Researcher: The target is a PQQ-binding-like beta-propeller repeat protein from Bacteroides ovatus, possibly one domain of it: MNLSPNLGKGNTAAAVYPAIDAQGNVYVAFSEGVVAAYDNQGNELWRYPASGTMGKIDQGGPAIGADGTIYVGTKNPNAQVVALTKGGAKKWSYSSVAEIGTTPAIDSDGNIHICDDGGNYIILNADGTEKYKRQLGSKIWSSPVIADYGIVYVTYEDNGACKLIAIDCGIEGPANSPWAQRGQNAKRNALQK

The starting minibinder is: MEKDEVVFEIKSVSVDEFGDFIIEFKTNPEDSEKLQASLVDDLSEKNPELIKSILKGLFGEEADDFDVEVEKDEDGRPTRIRIKPKQ

Modelled complex:
Amino acid sequence: MNLSPNLGKGNTAAAVYPAIDAQGNVYVAFSEGVVAAYDNQGNELWRYPASGTMGKIDQGGPAIGADGTIYVGTKNPNAQVVALTKGGAKKWSYSSVAEIGTTPAIDSDGNIHICDDGGNYIILNADGTEKYKRQLGSKIWSSPVIADYGIVYVTYEDNGACKLIAIDCGIEGPANSPWAQRGQNAKRNALQK
Amino acid sequence: MEKDEVVFEIKSVSVDEFGDFIIEFKTNPEDSEKLQASLVDDLSEKNPELIKSILKGLFGEEADDFDVEVEKDEDGRPTRIRIKPKQ
């Protein structure tokens, strides 16, 4: 089932990427910096923010944590990671110096892995506080990937040199949710099971 | 192994005449066998998250479906991958 065609009624910005929860609700991040939630019949459940913008959203539908928390990364004018409840209320935000143009990835401990445009790899605690930050290179254009057995991969550029880092983060893997990172869990071939 | 990370330096990236994405790695001597094998396994299992991340990060491209071929040296280190988007 493809729920995309009716999303964003009255919105001229292209949908970036949908994320779908276990109940068939669809969460769509729009490039203008709004997340909207729709039920499996296409009815809009909520939007966040109700007016204005969180900051532009470039490359990511939201990621969904195991408890249903929805995470997005944003760019100008407000580079941040925003965490939303399943009902569309803000839980927290993490302000970033560099723009966040990639989808957060949520691990099995509930920590949030993000990359920013300035080449930083960042891990946030579930409450939005910074757990870890490391500048890997000059640019990261892709989302971090949490594989089974807890290996995290990041492709990045370091002053013109392309690199891929594999890190054993001491975690069990990605969060147990249908959309814990960009592009849906690799072991699920359907939009909903 | 005492290292908990491996950096795979990339010798070259290219797109061939068939539209396949080619990544060649530099040799990474004495890096963790565990992390080297993990990358090969994740690539060989066609982990879509990893493949999409590589395509976006190195080529600025999106693809929903693809095949992956992984070449290894005699020690099992990845030397080259080919990502073949499906029509």

Where do they meet?

Modeller: The binder's first strand pairs with the target's strand from Cys162 to Asp168. Its first helix lies against target Ile151 and Tyr153, and its second reaches target Ser142, Ser143 and Val145. Any residue numbered above 100 is the target's. All structures and effects on binding here are a model's predictions, presumably reasonable but not measured.

Researcher: With that as the parent, what do E49A and K56Q do?

Modeller: Predicted binding is greatly reduced. In the parent's second helix, Glu49 rests on Val145 and Lys56 on Ser142. Neither replacement holds a contact, and the binder sits differently, so neither substitution can be blamed alone.

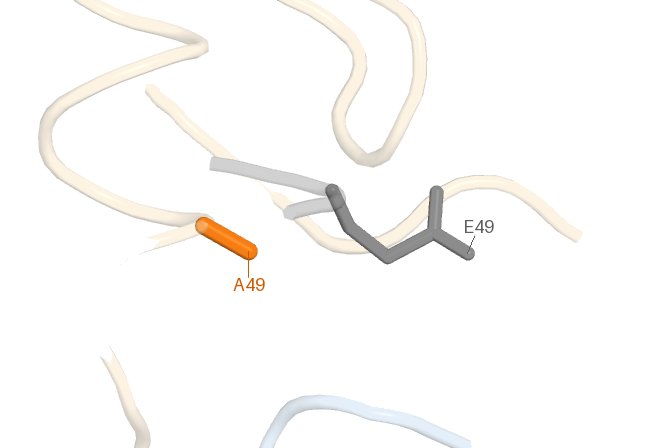
E49A, with the old binder laid onto the new pose and no target residue near enough to draw; close-ups show old side chains gray, new ones orange and target residues blue. The close-ups each come from a single predicted structure, whose polar contacts are dashed; the discussion ignores those that don't recur across predictions.

Researcher: What about I10T, L39F, E49Y and L50A?

Modeller: That variant ranks far lower. Binder Tyr49 gains contacts along Gln181 to Gly183, but Ala50 loses leucine's contact with Tyr153, and Phe39 loses the backbone hydrogen bond to it. Thr10 keeps the strand pairing without isoleucine's packing against Cys162 and Lys163. The lost nonpolar contact may outweigh the gains.

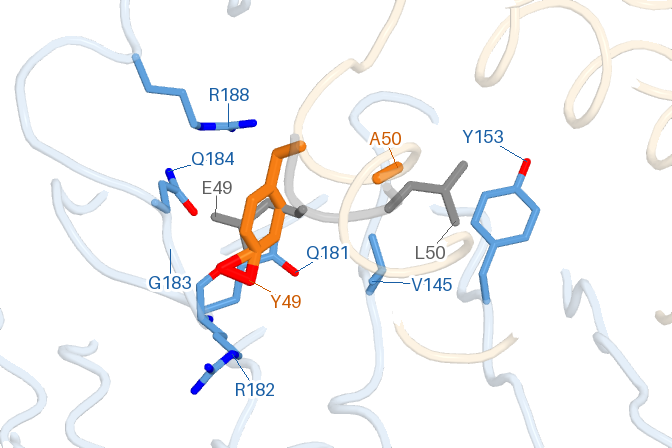
E49Y and L50A, with target Val145, Tyr153 and Gln181 to Gln184.

Researcher: And E5L, F8S, L35Y and N47D?

Modeller: It is expected to be a much weaker binder, and the model cannot place it reliably. The parent's Glu5 forms a salt bridge with Arg134, Phe8 covers Leu164, and Leu35 meets Ile151, while Asn47 only grazes Ala147. Losing both a charge pair and an aromatic ring from the strand is a plausible cause.

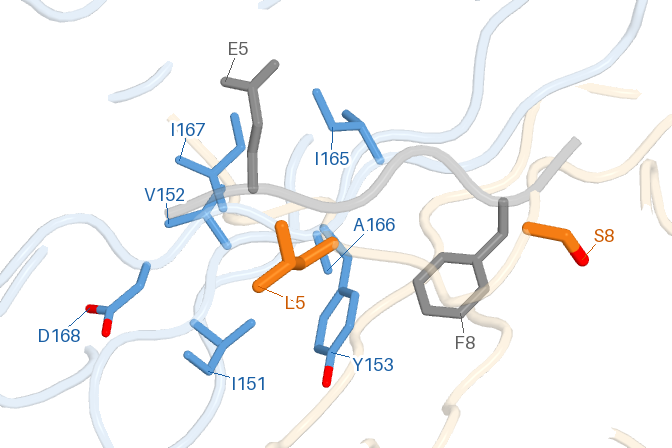
E5L and F8S laid onto the parent's pose, with target Ile151 to Tyr153 and Ile165 to Asp168.

Researcher: How do E5K and S38P fare?

Modeller: They are predicted to bind far worse. Binder Lys5 puts a positive charge beside Arg134, replacing the salt bridge. In the first helix, the backbone hydrogen bonds from positions 38 and 39 to Tyr153 disappear, perhaps because proline distorts the helix. Either change could be costly.

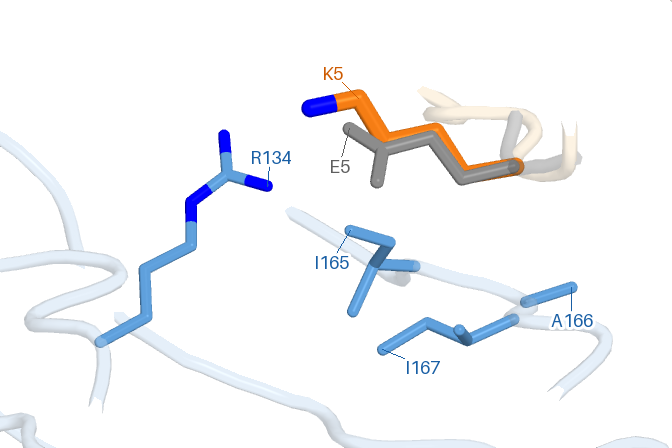
E5K, with target Arg134, Ile165, Ala166 and Ile167.

Researcher: Suppose the substitutions are D4P, V6S, I10V and G57A.

Modeller: Predicted binding is reduced. The parent's Asp4, Val6 and Ile10 pair through their backbones with Asp168, Ala166 and Cys162, and Gly57 lies lightly against Trp141, Ser142 and Thr155. The variant takes another pose, with all these positions disengaged. Proline lacks a backbone NH and serine favors strands less than valine, which may undermine the pairing.

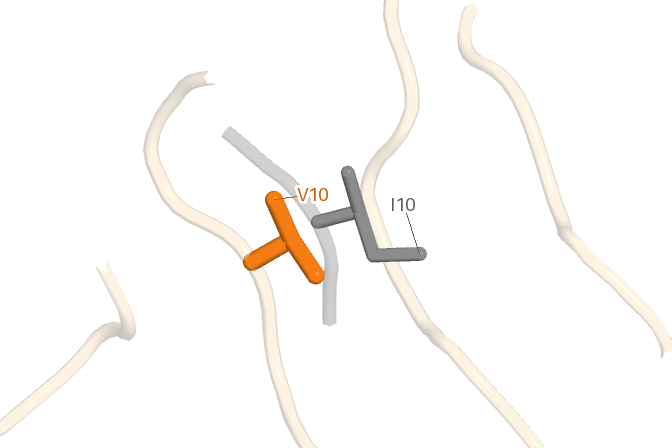
I10V, with the old binder laid onto the new pose and no target residue within drawing range.

Researcher: What happens with L35D, D42E, L58E and E62F?

Modeller: The design ranks much lower, with no dependable placement. Acids replace binder leucines that touch Ile151, Thr155 and Cys162, and burying charge is generally costly. Phe62 cannot keep the parent's salt bridge to Arg182, and Glu42 lengthens a side chain that hydrogen-bonds to Tyr153. Their effects cannot be separated.

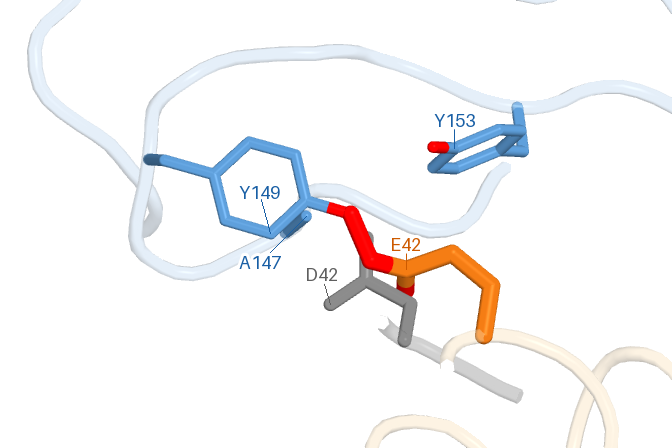
D42E, with target Ala147, Tyr149 and Tyr153.

Researcher: And L35I, P48N, E62K and D64S?

Modeller: Predicted binding falls sharply. Binder Ile35 moves from Ile151 to Ala166 and Asp168, and the charge reversal at loop position 62 removes the Arg182 salt bridge. Positions 48 and 64 have little contact before or after. New hydrogen bonds from the second helix to Thr155 and Trp141 apparently do not compensate.

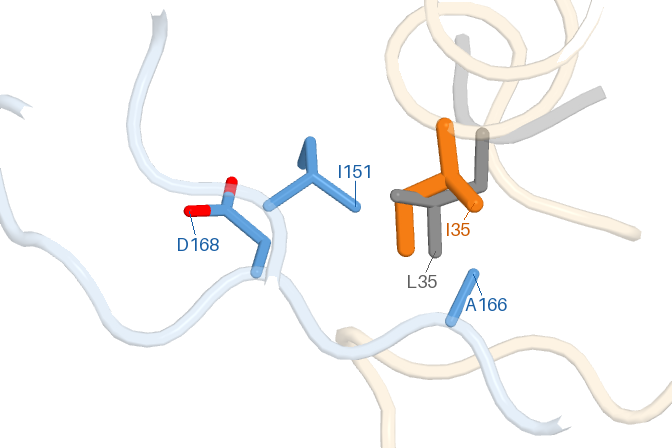
L35I, with target Ile151, Ala166 and Asp168.

Researcher: What do M1G and K56Q give?

Modeller: Predicted binding is improved, and this becomes the parent. Binder position 1 stays clear of the target. Gln56 gives up lysine's packing against Ser142 and only brushes target Gln59, Trp141 and Arg182, while binder Glu49 gains contact with Gln184. Removing a positive charge near Arg182 might help, but K56Q is also in the first round's variant, so its effect seems to depend on context.

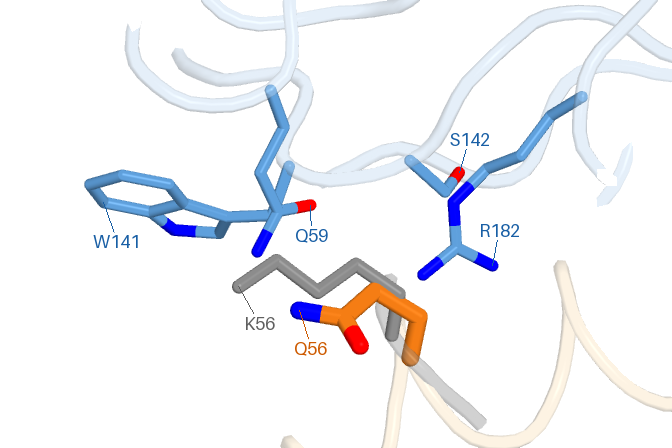
K56Q, with target Gln59, Trp141, Ser142 and Arg182.

Researcher: On that parent, what about E9A, P48W, E49F and D64S?

Modeller: Expect a far weaker binder, for which the model finds no trustworthy arrangement. Ala9 removes a strand glutamate that lies along Lys163 and pairs with its charge. Bulky rings at binder positions 48 and 49 may also crowd the second helix's approach to Val145 and Gln181. Asp64 has no lasting contact to lose.

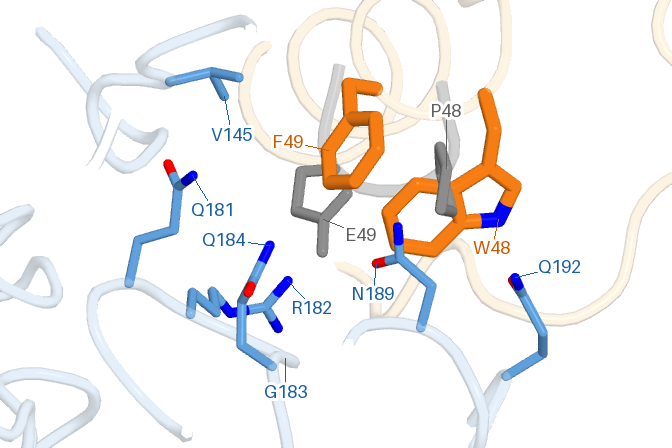
E49F and P48W laid onto the parent's pose, with target Val145 and Gln181 to Gln184.

Researcher: How about E9R, L39I, L50E and I54Y?

Modeller: That ranks far below the parent. The binder docks differently, and none of these positions stays engaged. Arg9 would face Lys163 with like charge, and the parent's Leu39 and Leu50, both against Tyr153, become beta-branched and acidic respectively. Tyr54 adds bulk near Thr155. Any of these could dislodge it.

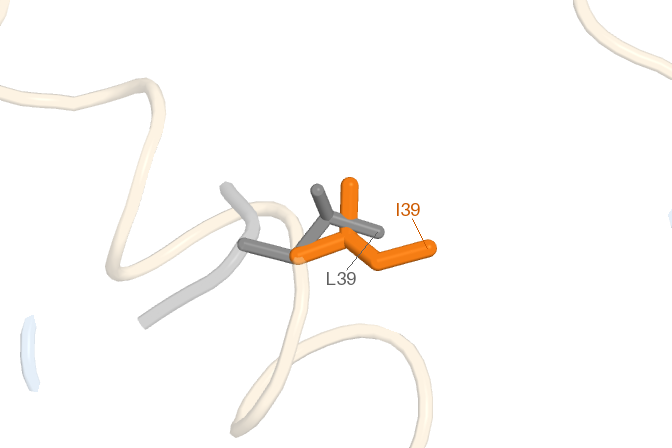
L39I, with the old binder laid onto the new pose and no target residue close enough to show.

Researcher: And D4E, K34R, E49A and K52Q?

Modeller: This is predicted to bind better, and all of them carry forward into the new parent. Binder Glu4 keeps the backbone bond to Asp168, despite their like charges, and Arg34 preserves the salt bridge to it. Ala49 still touches Val145 and Gln181, Gln52 newly meets Gly183, Ile54 reaches Leu164, and Gln56 hydrogen-bonds to the Ser143 backbone. The second helix may be seated more snugly, though no single substitution can take the credit. E49A and K56Q now coexist, so their first-round result does not hold in every background.

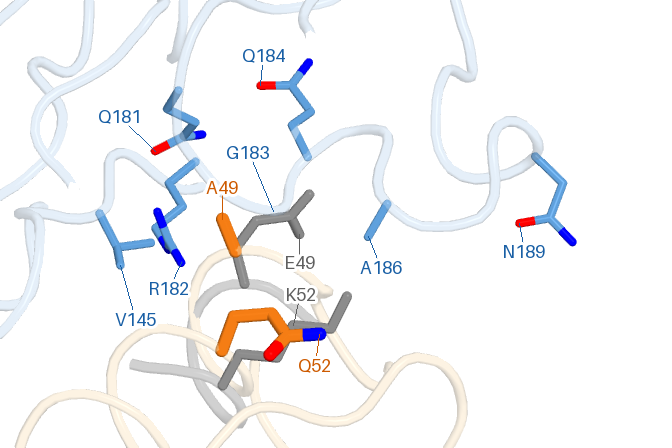
E49A and K52Q, with target Val145, Gln181 to Gln184 and Ala186.

Researcher: What comes of I10E and E62W?

Modeller: Predicted binding is strongly reduced. Binder Glu10 still touches Cys162, but the backbone pairing there is gone, and Trp62 loses the Arg182 salt bridge. The pose shifts, and the second helix loses contact with Gln181, Gly183 and Ser142. Both replaced residues may help hold it in place.

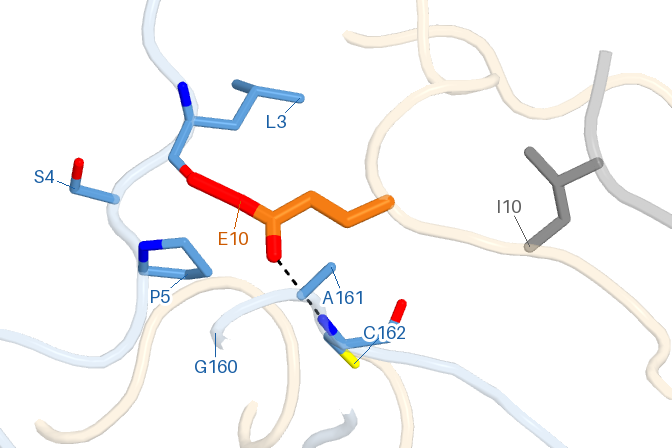
I10E, with the old binder laid onto the new pose, beside target Leu3 to Pro5 and Gly160 to Cys162.

Researcher: And V6S, R34K, S44N and I54L?

Modeller: The variant ranks much lower and shifts on the target. Binder Ser6 loses the pairing with Ala166, Lys34 misses Asp168, Leu54 only skims Leu164, and position 44 stays free. Lys34 makes that salt bridge in the starting design, so V6S is a likelier suspect: both variants carrying it move, although it never appears alone.

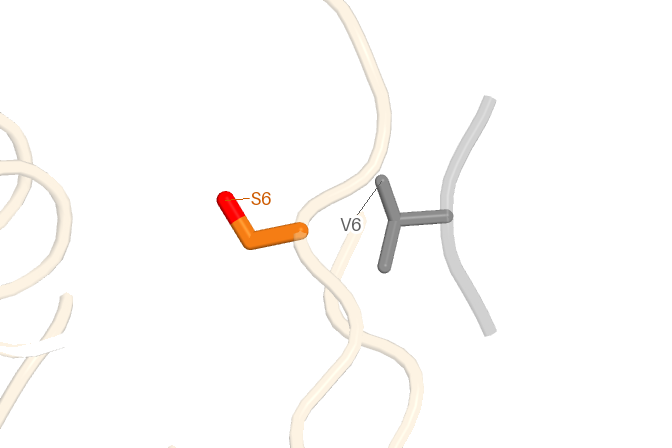
V6S, with the old binder laid onto the new pose and no target residue near enough to appear.

Researcher: What of K3R, F8Y, I10K and S53N?

Modeller: They are predicted to bind much worse, and the placement is uncertain. Lys10 brings positive charge to where the parent's isoleucine lies against Lys163, and Tyr8 adds a hydroxyl near nonpolar Leu164. Asn53 may be too large to keep serine's hydrogen bond to the Ser143 backbone. Arg3 retains the charge of the lysine that touches Cys169.

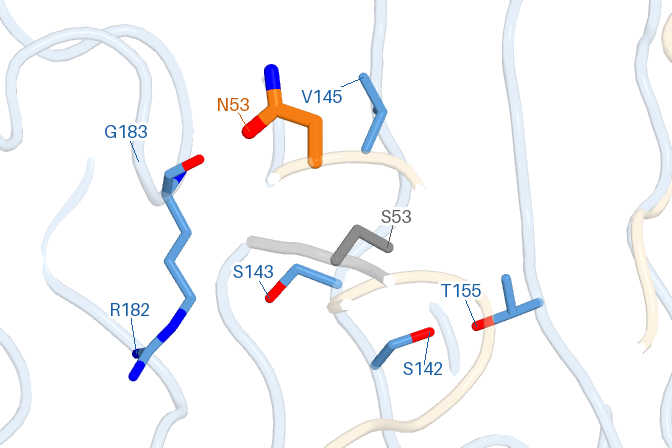
S53N laid onto the parent's pose, with target Ser142, Ser143, Val145, Thr155, Arg182 and Gly183.

Researcher: And E5V with F8V?

Modeller: A weaker binder is expected. Val5 keeps touching Ile165 but loses Arg134 and Ile167. Val8 retains the backbone bond to Leu164 without covering its side chain, and the second helix lets go of Gln181 and Gly183. Valine suits a strand, yet backbone pairing alone seems insufficient.

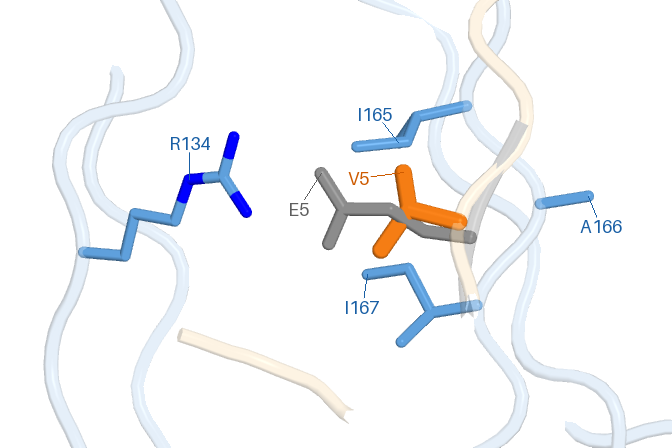
E5V, with target Arg134, Ile165, Ala166 and Ile167.

Researcher: Which design ranks highest overall?

Modeller: The one from round eleven, carrying M1G, D4E, K34R, E49A, K52Q and K56Q. It ranks above the start, with a confidently predicted interface: GEKEEVVFEIKSVSVDEFGDFIIEFKTNPEDSERLQASLVDDLSEKNPALIQSILQGLFGEEADDFDVEVEKDEDGRPTRIRIKPKQ

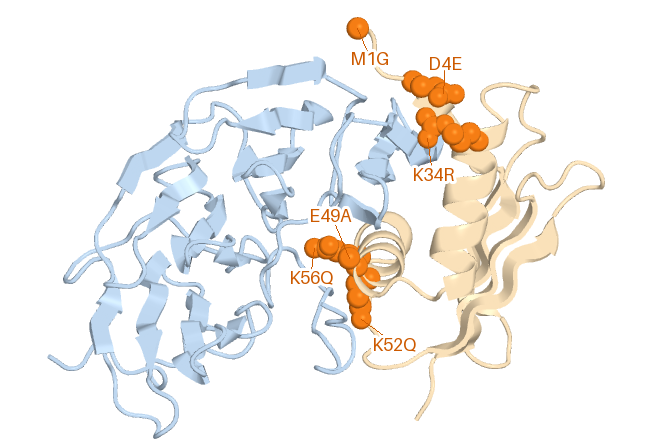
The final complex, target pale blue and binder pale orange, with side chains that differ from the start as orange spheres.

Researcher: So what does this target want?

Modeller: The predictions favor a binder strand paired from Cys162 to Asp168, with valine at 6, phenylalanine at 8 and isoleucine at 10. They favor leucines at 35, 39, 50 and 58 against the patch formed by Ile151, Tyr153, Cys162 and Leu164, with Asp42 hydrogen-bonding to Tyr153. Around it, binder acids at 5, 9 and 62 complement Arg134, Lys163 and Arg182, and a base at 34 meets Asp168. The second helix does best with small or neutral side chains: Ala49, Gln52, Ser53 and Gln56.

The predictions disfavor reversing those charges, putting charge on the nonpolar contacts, placing proline in the pairing segment or first helix, and adding large rings at 49. Since substitutions always come in groups, each of these preferences is an inference.